The starting design is a 64-residue helical minibinder set against a DUF3010 domain-containing protein from Brumimicrobium.

Target: MKALGISIEGSTAIFSGLEKSAEGIFEVSDKLKKVKLKDHLDDKEVQSVYEIIHAYLDRNNFDVIAIIKRGTKGTFAASPISFKIEGLIQMYKDIEVDFVAPPTLRAYFKKNENTFTPQFAYQKAANDLAFYMLEISND

Starting design: NYTPKEQDLFDGLIEQFGYSKDEARSIIREQKEKGLFDYFMSVVAQYFETGVSIESILKIVANQ

Structure prediction before any mutation:
């Protein structure tokens, strides 16, 4: 089983792919770890980010794609640009995106350990989500 | 009862950082008791989209 966890931080989407097999949990070896939408008013850049994301999804054949859910209200609401990136991911029509709330992940990891360490520290949240998605699929 | 600012931080601690209601209340109470609430909130607002943890922010704030 191959799961993608995505965290969106500001204008950057961060990816962590994990695959579970009989031999254990392994990192998906794709080079793309993050993508940034620098100018969300530039139609060509928005199209380029769409194409980068969708090519990444096409070549990796994830069984599950999940995004960490973010708030839309108050001082700590995620930026509007971040939701534009989220929408570009949701346009991938071969698989529905799962949204997982931070309290759900926190409650899970109080009782369970993520035994995998991602290549880059900035991937931690996305990696925890990918690991969570692999683990709940066995239920 | 929370002020609007306190409610804003309470909601953010839950929705953005995943704390339970009891955990969020405890964090807010501790920072208020230390006289650090406004500073804590300003640091959280500055860094919440960077992937930094509340635990790290609490350490930063405690060193003031």
């Amino acid at each position: 089983m191959k799961a993608l966890g995505i965290s969106i931080e500001g204008s950057t989407a961060i990816f962590s792919g994990l695959e579970k097999s009989a031999e254990g949990i392994f990192e998906v070896s794709d080079k793309l770890k993050k993508v940034k939408l620098k100018d969300h008013l530039d139609d060509k850049e928005v199209q380029s980010v769409y194409e980068i994301i969708h090519a990444y999804l096409d070549r990796n054949n994830f069984d599950v794609i999940a995004i960490i859910k973010r708030g839309t209200k108050g001082t700590f609401a995620a930026s509007p640009i971040s939701f534009k990136i989220e929408g570009l991911i949701q346009m991938y029509k071969d698989i529905e995106v799962d949204f997982v709330a931070p309290p759900t992940l926190r409650a899970y990891f109080k009782k369970n350990e993520n035994t995998f360490t991602p290549q880059f520290a900035y991937q931690k949240a996305a990696n925890d989500l990918a690991f969570y998605m692999l683990e709940i699929s066995n239920d | 009862n929370y002020t609007p600012k306190e409610q804003d931080l309470f909601d953010g601690l839950i929705e953005q950082f995943g704390y339970s209601k009891d955990e969020a209340r405890s964090i807010i109470r501790e920072q208020k008791e230390k006289g650090l609430f406004d500073y804590f909130m300003s640091v959280v607002a500055q860094y919440f989209e960077t992937g930094v943890s509340i635990e790290s922010i609490l350490k930063i704030v405690a060193n003031q």

The binder's Leu9, Met41, Val44 and Phe48 gather around Phe76 in a target loop, while its Asp8 hydrogen-bonds to neighbouring Thr75 and its Glu49 meets target Gly10, Ala78 and Ser79. On a target helix, Arg106 lies against binder Tyr19 and joins Lys110 in salt bridges to binder Glu23. All structures and binding outcomes here are computed, not measured.

Problem: Should the L9I+E23Q mutant be considered a downgrade from the starting design?

Solution: Yes, a predicted downgrade. Ile9, in the first helix, still meets target Phe76 and adds Thr75, but neutral Gln23, in the second, loses the salt bridges to Arg106 and Lys110. The missing charge is a plausible cause, though the substitutions are not separated.

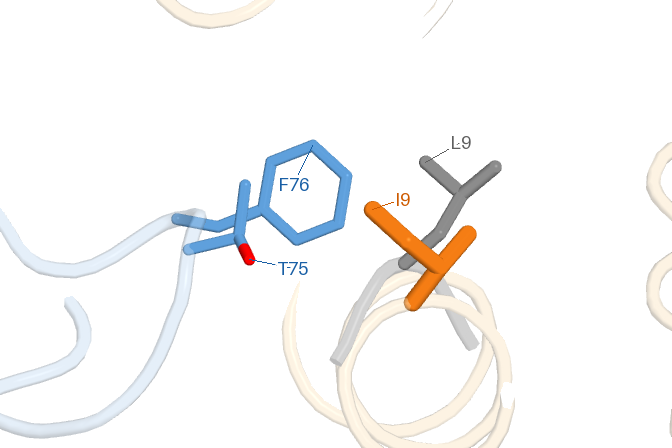
L9I beside target Thr75 and Phe76, with the old side chain gray, the new one orange and target residues blue. The close-ups each come from a single predicted structure, whose polar contacts are dashed; the text goes by what most predictions agree on, which may be fewer bonds.

Problem: Does binding get worse or better with E23K+E55Q?

Solution: Much worse, most likely, and the model cannot place the binder reliably. Lysine puts a positive charge where Glu23 paired with target Arg106 and Lys110, suggesting repulsion. Glu55, in the fourth helix, had no stable contact, but its replacement may contribute.

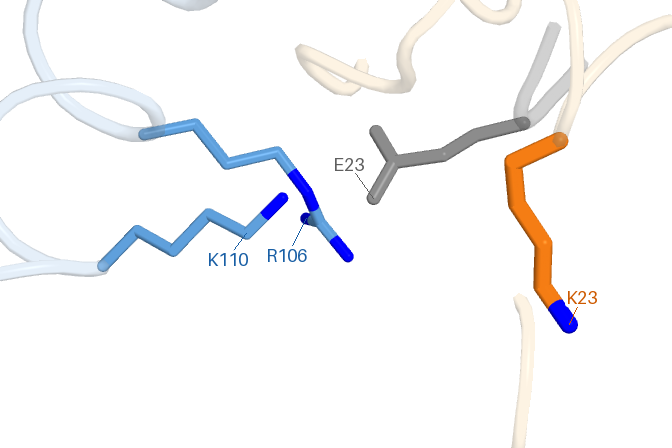
E23K with target Arg106 and Lys110.

Problem: Gain, loss or no change from G51D?

Solution: A predicted loss. The binder's loop residue Gly51 grazes target Glu9, whereas aspartate makes no lasting contact. An acid may be unwelcome beside another acid.

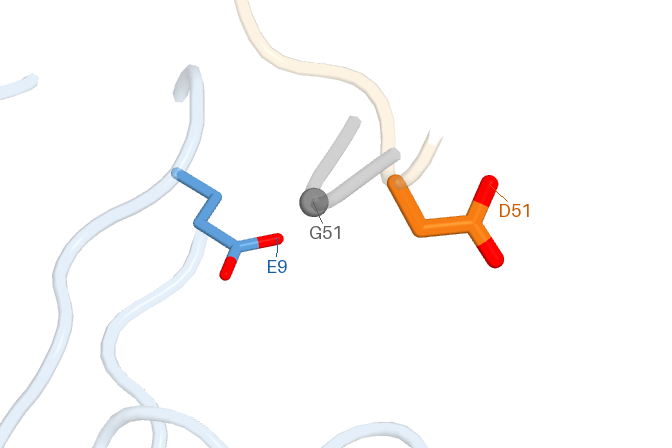
G51D with target Glu9.

Problem: If the binder carried E33Q, would its binding get stronger?

Solution: No, it is expected to stay about the same. This second-helix position engages the target with neither side chain, so its charge probably matters little.

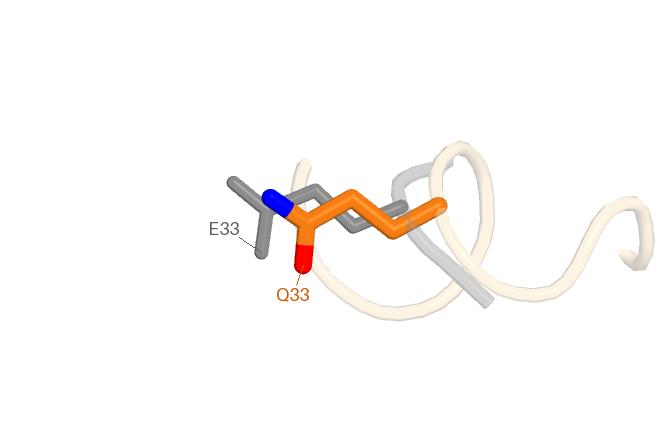
E33Q, with no target residue close enough to draw.

Problem: Is the D8N mutant a downgrade?

Solution: Yes, by prediction, and its placement is uncertain. Asp8, in the first helix, rests against target Gly74 and hydrogen-bonds to Thr75's backbone and side chain. Asparagine is similar in size but neutral, so this grip may depend on the carboxylate.

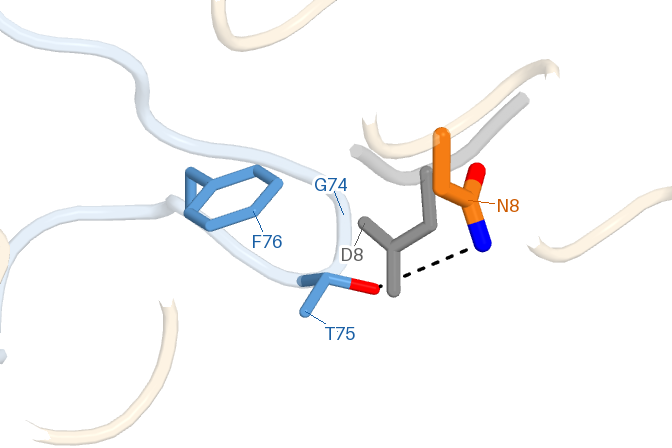
D8N with target Gly74, Thr75 and Phe76.

Problem: Does M41R make binding worse or better?

Solution: Most likely neither. In the third helix, arginine exchanges methionine's packing against target Phe76 for a hydrogen bond to Thr75, apparently an even trade.

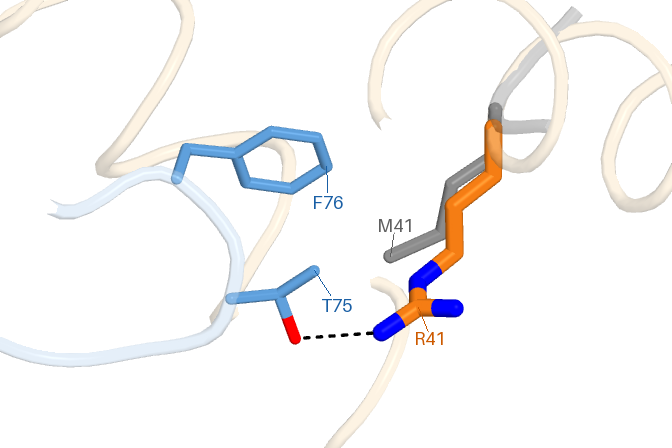
M41R with target Thr75 and Phe76.

Problem: Gain, loss or no change from M41F?

Solution: A predicted gain. Where methionine met only target Phe76, phenylalanine covers Thr75 too, and binder Asp8 also reaches Phe76. A broad, rigid ring plausibly fits this loop more closely. The mutant becomes the best design so far, and Phe41 is carried forward.

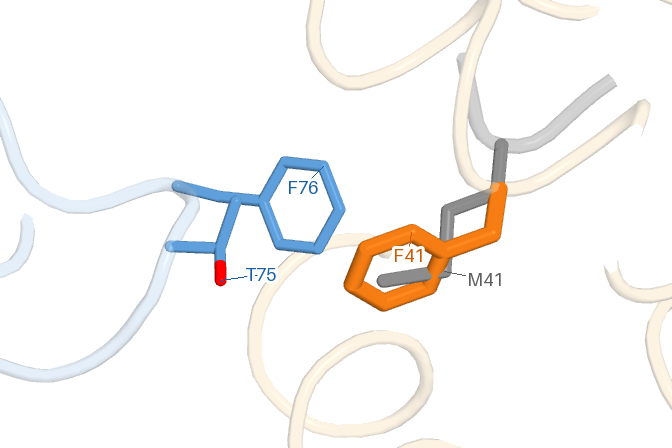
M41F with target Thr75 and Phe76.

Problem: Would adding L9V strengthen binding?

Solution: No, it is predicted to weaken greatly. Valine touches target Phe76 just as leucine does, so the contacts alone do not explain the drop. The shorter side chain may fill the space less snugly.

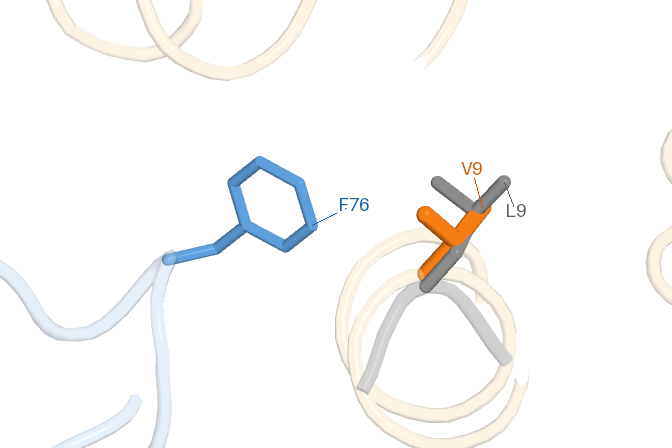
L9V with target Phe76.

Problem: Is E15K+F48L a downgrade from the best design so far?

Solution: Yes, a computed downgrade. First-helix position 15 only brushes target Lys69, Gly71 and Pro102 with either charge. Leu48, in a binder loop, keeps Phe76 but loses Ala77. Either the smaller side chain or a positive charge near Lys69 could be responsible.

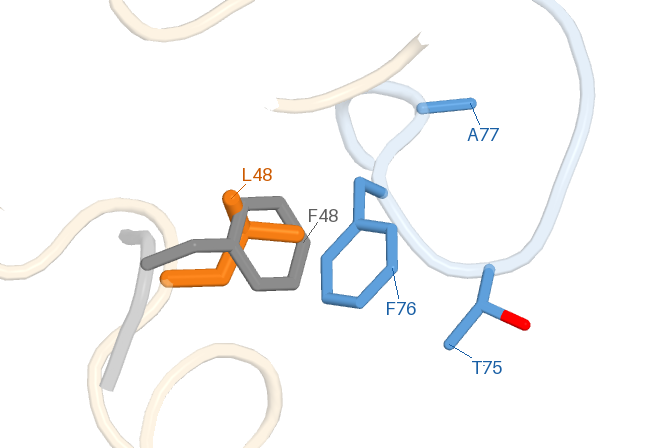
F48L with target Thr75, Phe76 and Ala77.

Problem: Does binding get worse or better with Q16H?

Solution: Better, most likely. Histidine, like glutamine, only skims target Phe76 and Pro102 from the first helix, so its own contacts offer no explanation. Binder Ala45 now meets Phe76, perhaps reflecting a subtle reseating. His16 joins Phe41 in the best design so far.

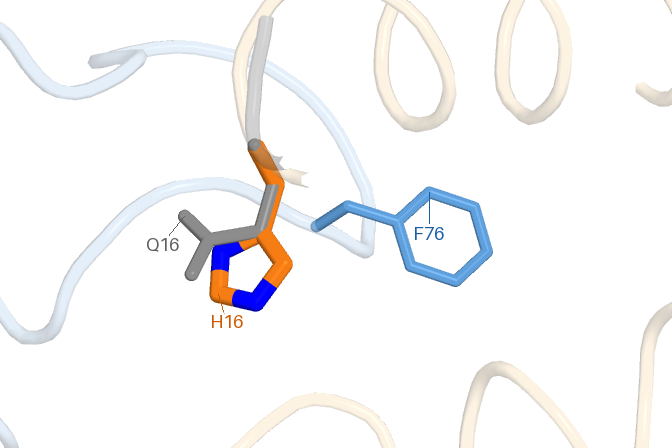
Q16H with target Phe76.

Problem: Gain, loss or no change from F41L+E49M?

Solution: A predicted loss. Leu41 keeps target Phe76 but gives up Thr75, and Met49 loses the faint touch that loop residue Glu49 has with Ser79. This fits a benefit from the ring at 41, although either substitution could contribute.

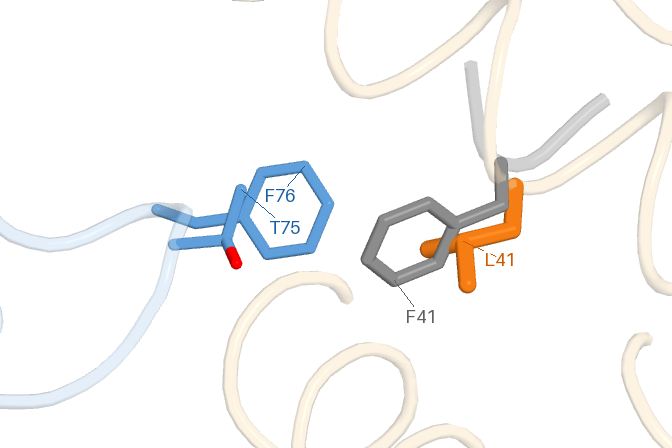
F41L with target Thr75 and Phe76.

Problem: If the binder carried F48H, would it bind more strongly?

Solution: No, it is expected to weaken. Histidine stays against target Phe76 and adds a hydrogen bond to its backbone, but binder Ala45 loses contact with that residue. The site seems to value a nonpolar ring above the extra bond.

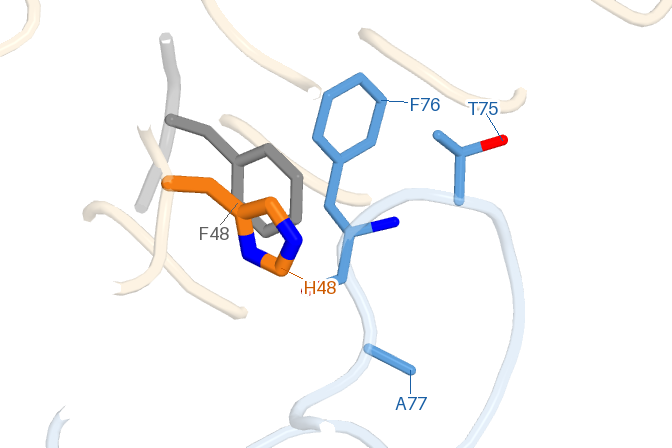
F48H with target Thr75, Phe76 and Ala77.

Problem: Should S20Q+G51K be considered a downgrade?

Solution: No, a predicted upgrade. Neither loop position held a stable contact before. Now the longer Gln20 hydrogen-bonds to the backbone of target Pro103, and Lys51 forms a salt bridge with target Glu9, consistent with aspartate's poor showing there. Neither substitution is tested alone, and both enter the best design so far.

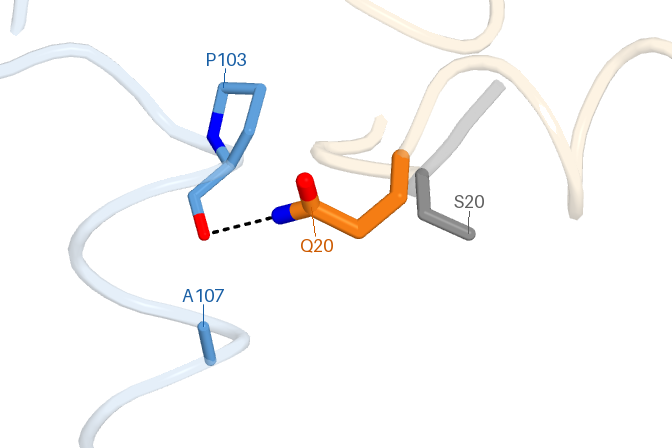
S20Q with target Pro103 and Ala107.

Problem: Does E55V make binding worse or better?

Solution: Much worse, most likely. Glu55 only grazes target Arg106, and valine loses even that. Binder Asp8 and Ala45 also leave Phe76, and Lys51 parts from Glu9. Removing a charge near Arg106, or introducing a poor helix former, may shift the whole binder.

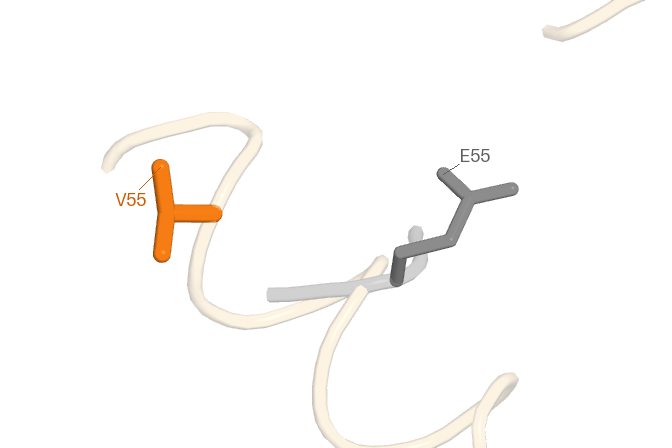
E55V, with the old binder laid onto the new pose and no target residue close enough to draw.

Problem: Gain, loss or no change from D8S?

Solution: A large predicted loss. Serine preserves the hydrogen bonds to target Thr75 but no longer lies against Thr75 or Phe76. Taken with D8N, this suggests that both aspartate's size and its charge matter.

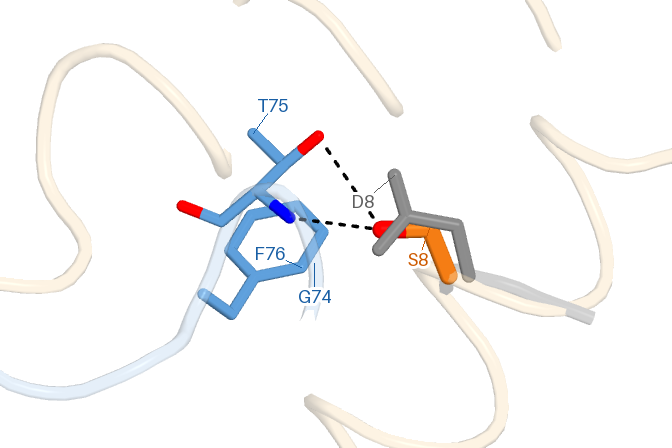
D8S with target Gly74, Thr75 and Phe76.

Problem: Would E23G make binding stronger?

Solution: No, the model expects it to weaken. Glycine abandons the salt bridges to target Arg106 and Lys110 and may loosen the helix. Binder Glu55 pairs with Arg106 instead, apparently without making up the difference.

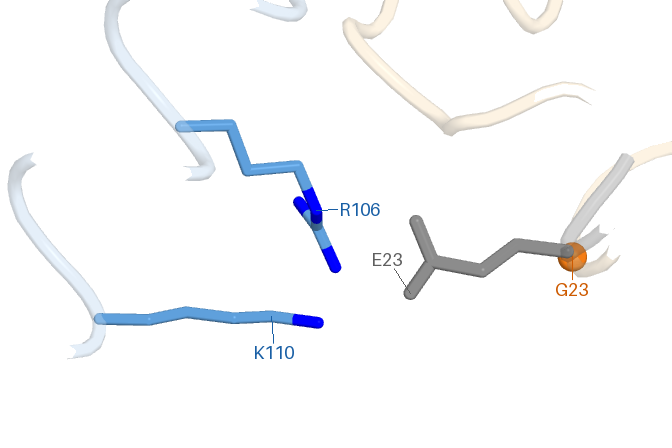
E23G with target Arg106 and Lys110.

Problem: Is the F48E mutant a downgrade from the best design so far?

Solution: Yes, a large one in the prediction. Glutamate still lies against target Phe76, while binder Asp8 loses its contact there. Pressing a charge onto an aromatic ring is probably costly, in keeping with the loss from polar histidine.

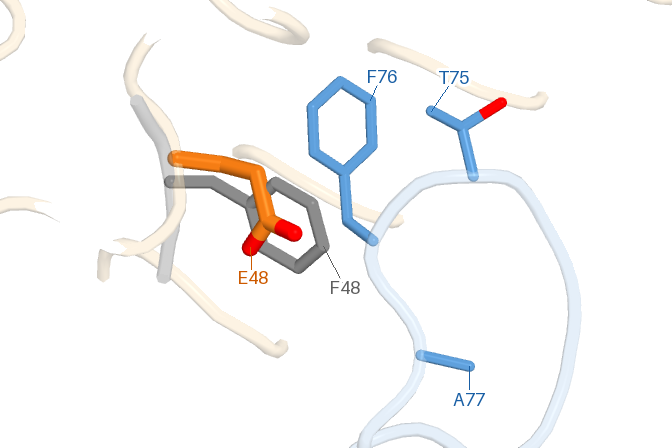
F48E with target Thr75, Phe76 and Ala77.

The best design overall carries Q16H+S20Q+M41F+G51K. It is predicted to bind far better than the starting design, with a confidently modelled interface.

Final design: NYTPKEQDLFDGLIEHFGYQKDEARSIIREQKEKGLFDYFFSVVAQYFETKVSIESILKIVANQ

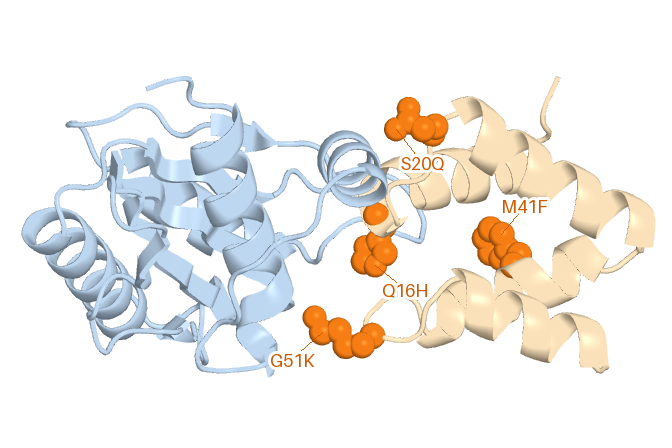
The final complex, with the target pale blue, the binder pale orange and side chains that differ from the start as orange spheres.

The predictions favor a nonpolar cradle for target Phe76, built from binder Leu9, Phe41, Val44, Ala45 and Phe48, with Asp8 holding Thr75 alongside. Around it they favor complementary charge: Glu23 facing target Arg106 and Lys110, and Glu55 kept nearby. Lys51 opposite target Glu9 and Gln20 reaching Pro103 are supported as a pair, and histidine is preferred to glutamine at 16 for unclear reasons. The changes to avoid are shortening Leu9, making position 48 polar, removing the acid at 8 or 23, and placing aspartate at 51 or valine at 55.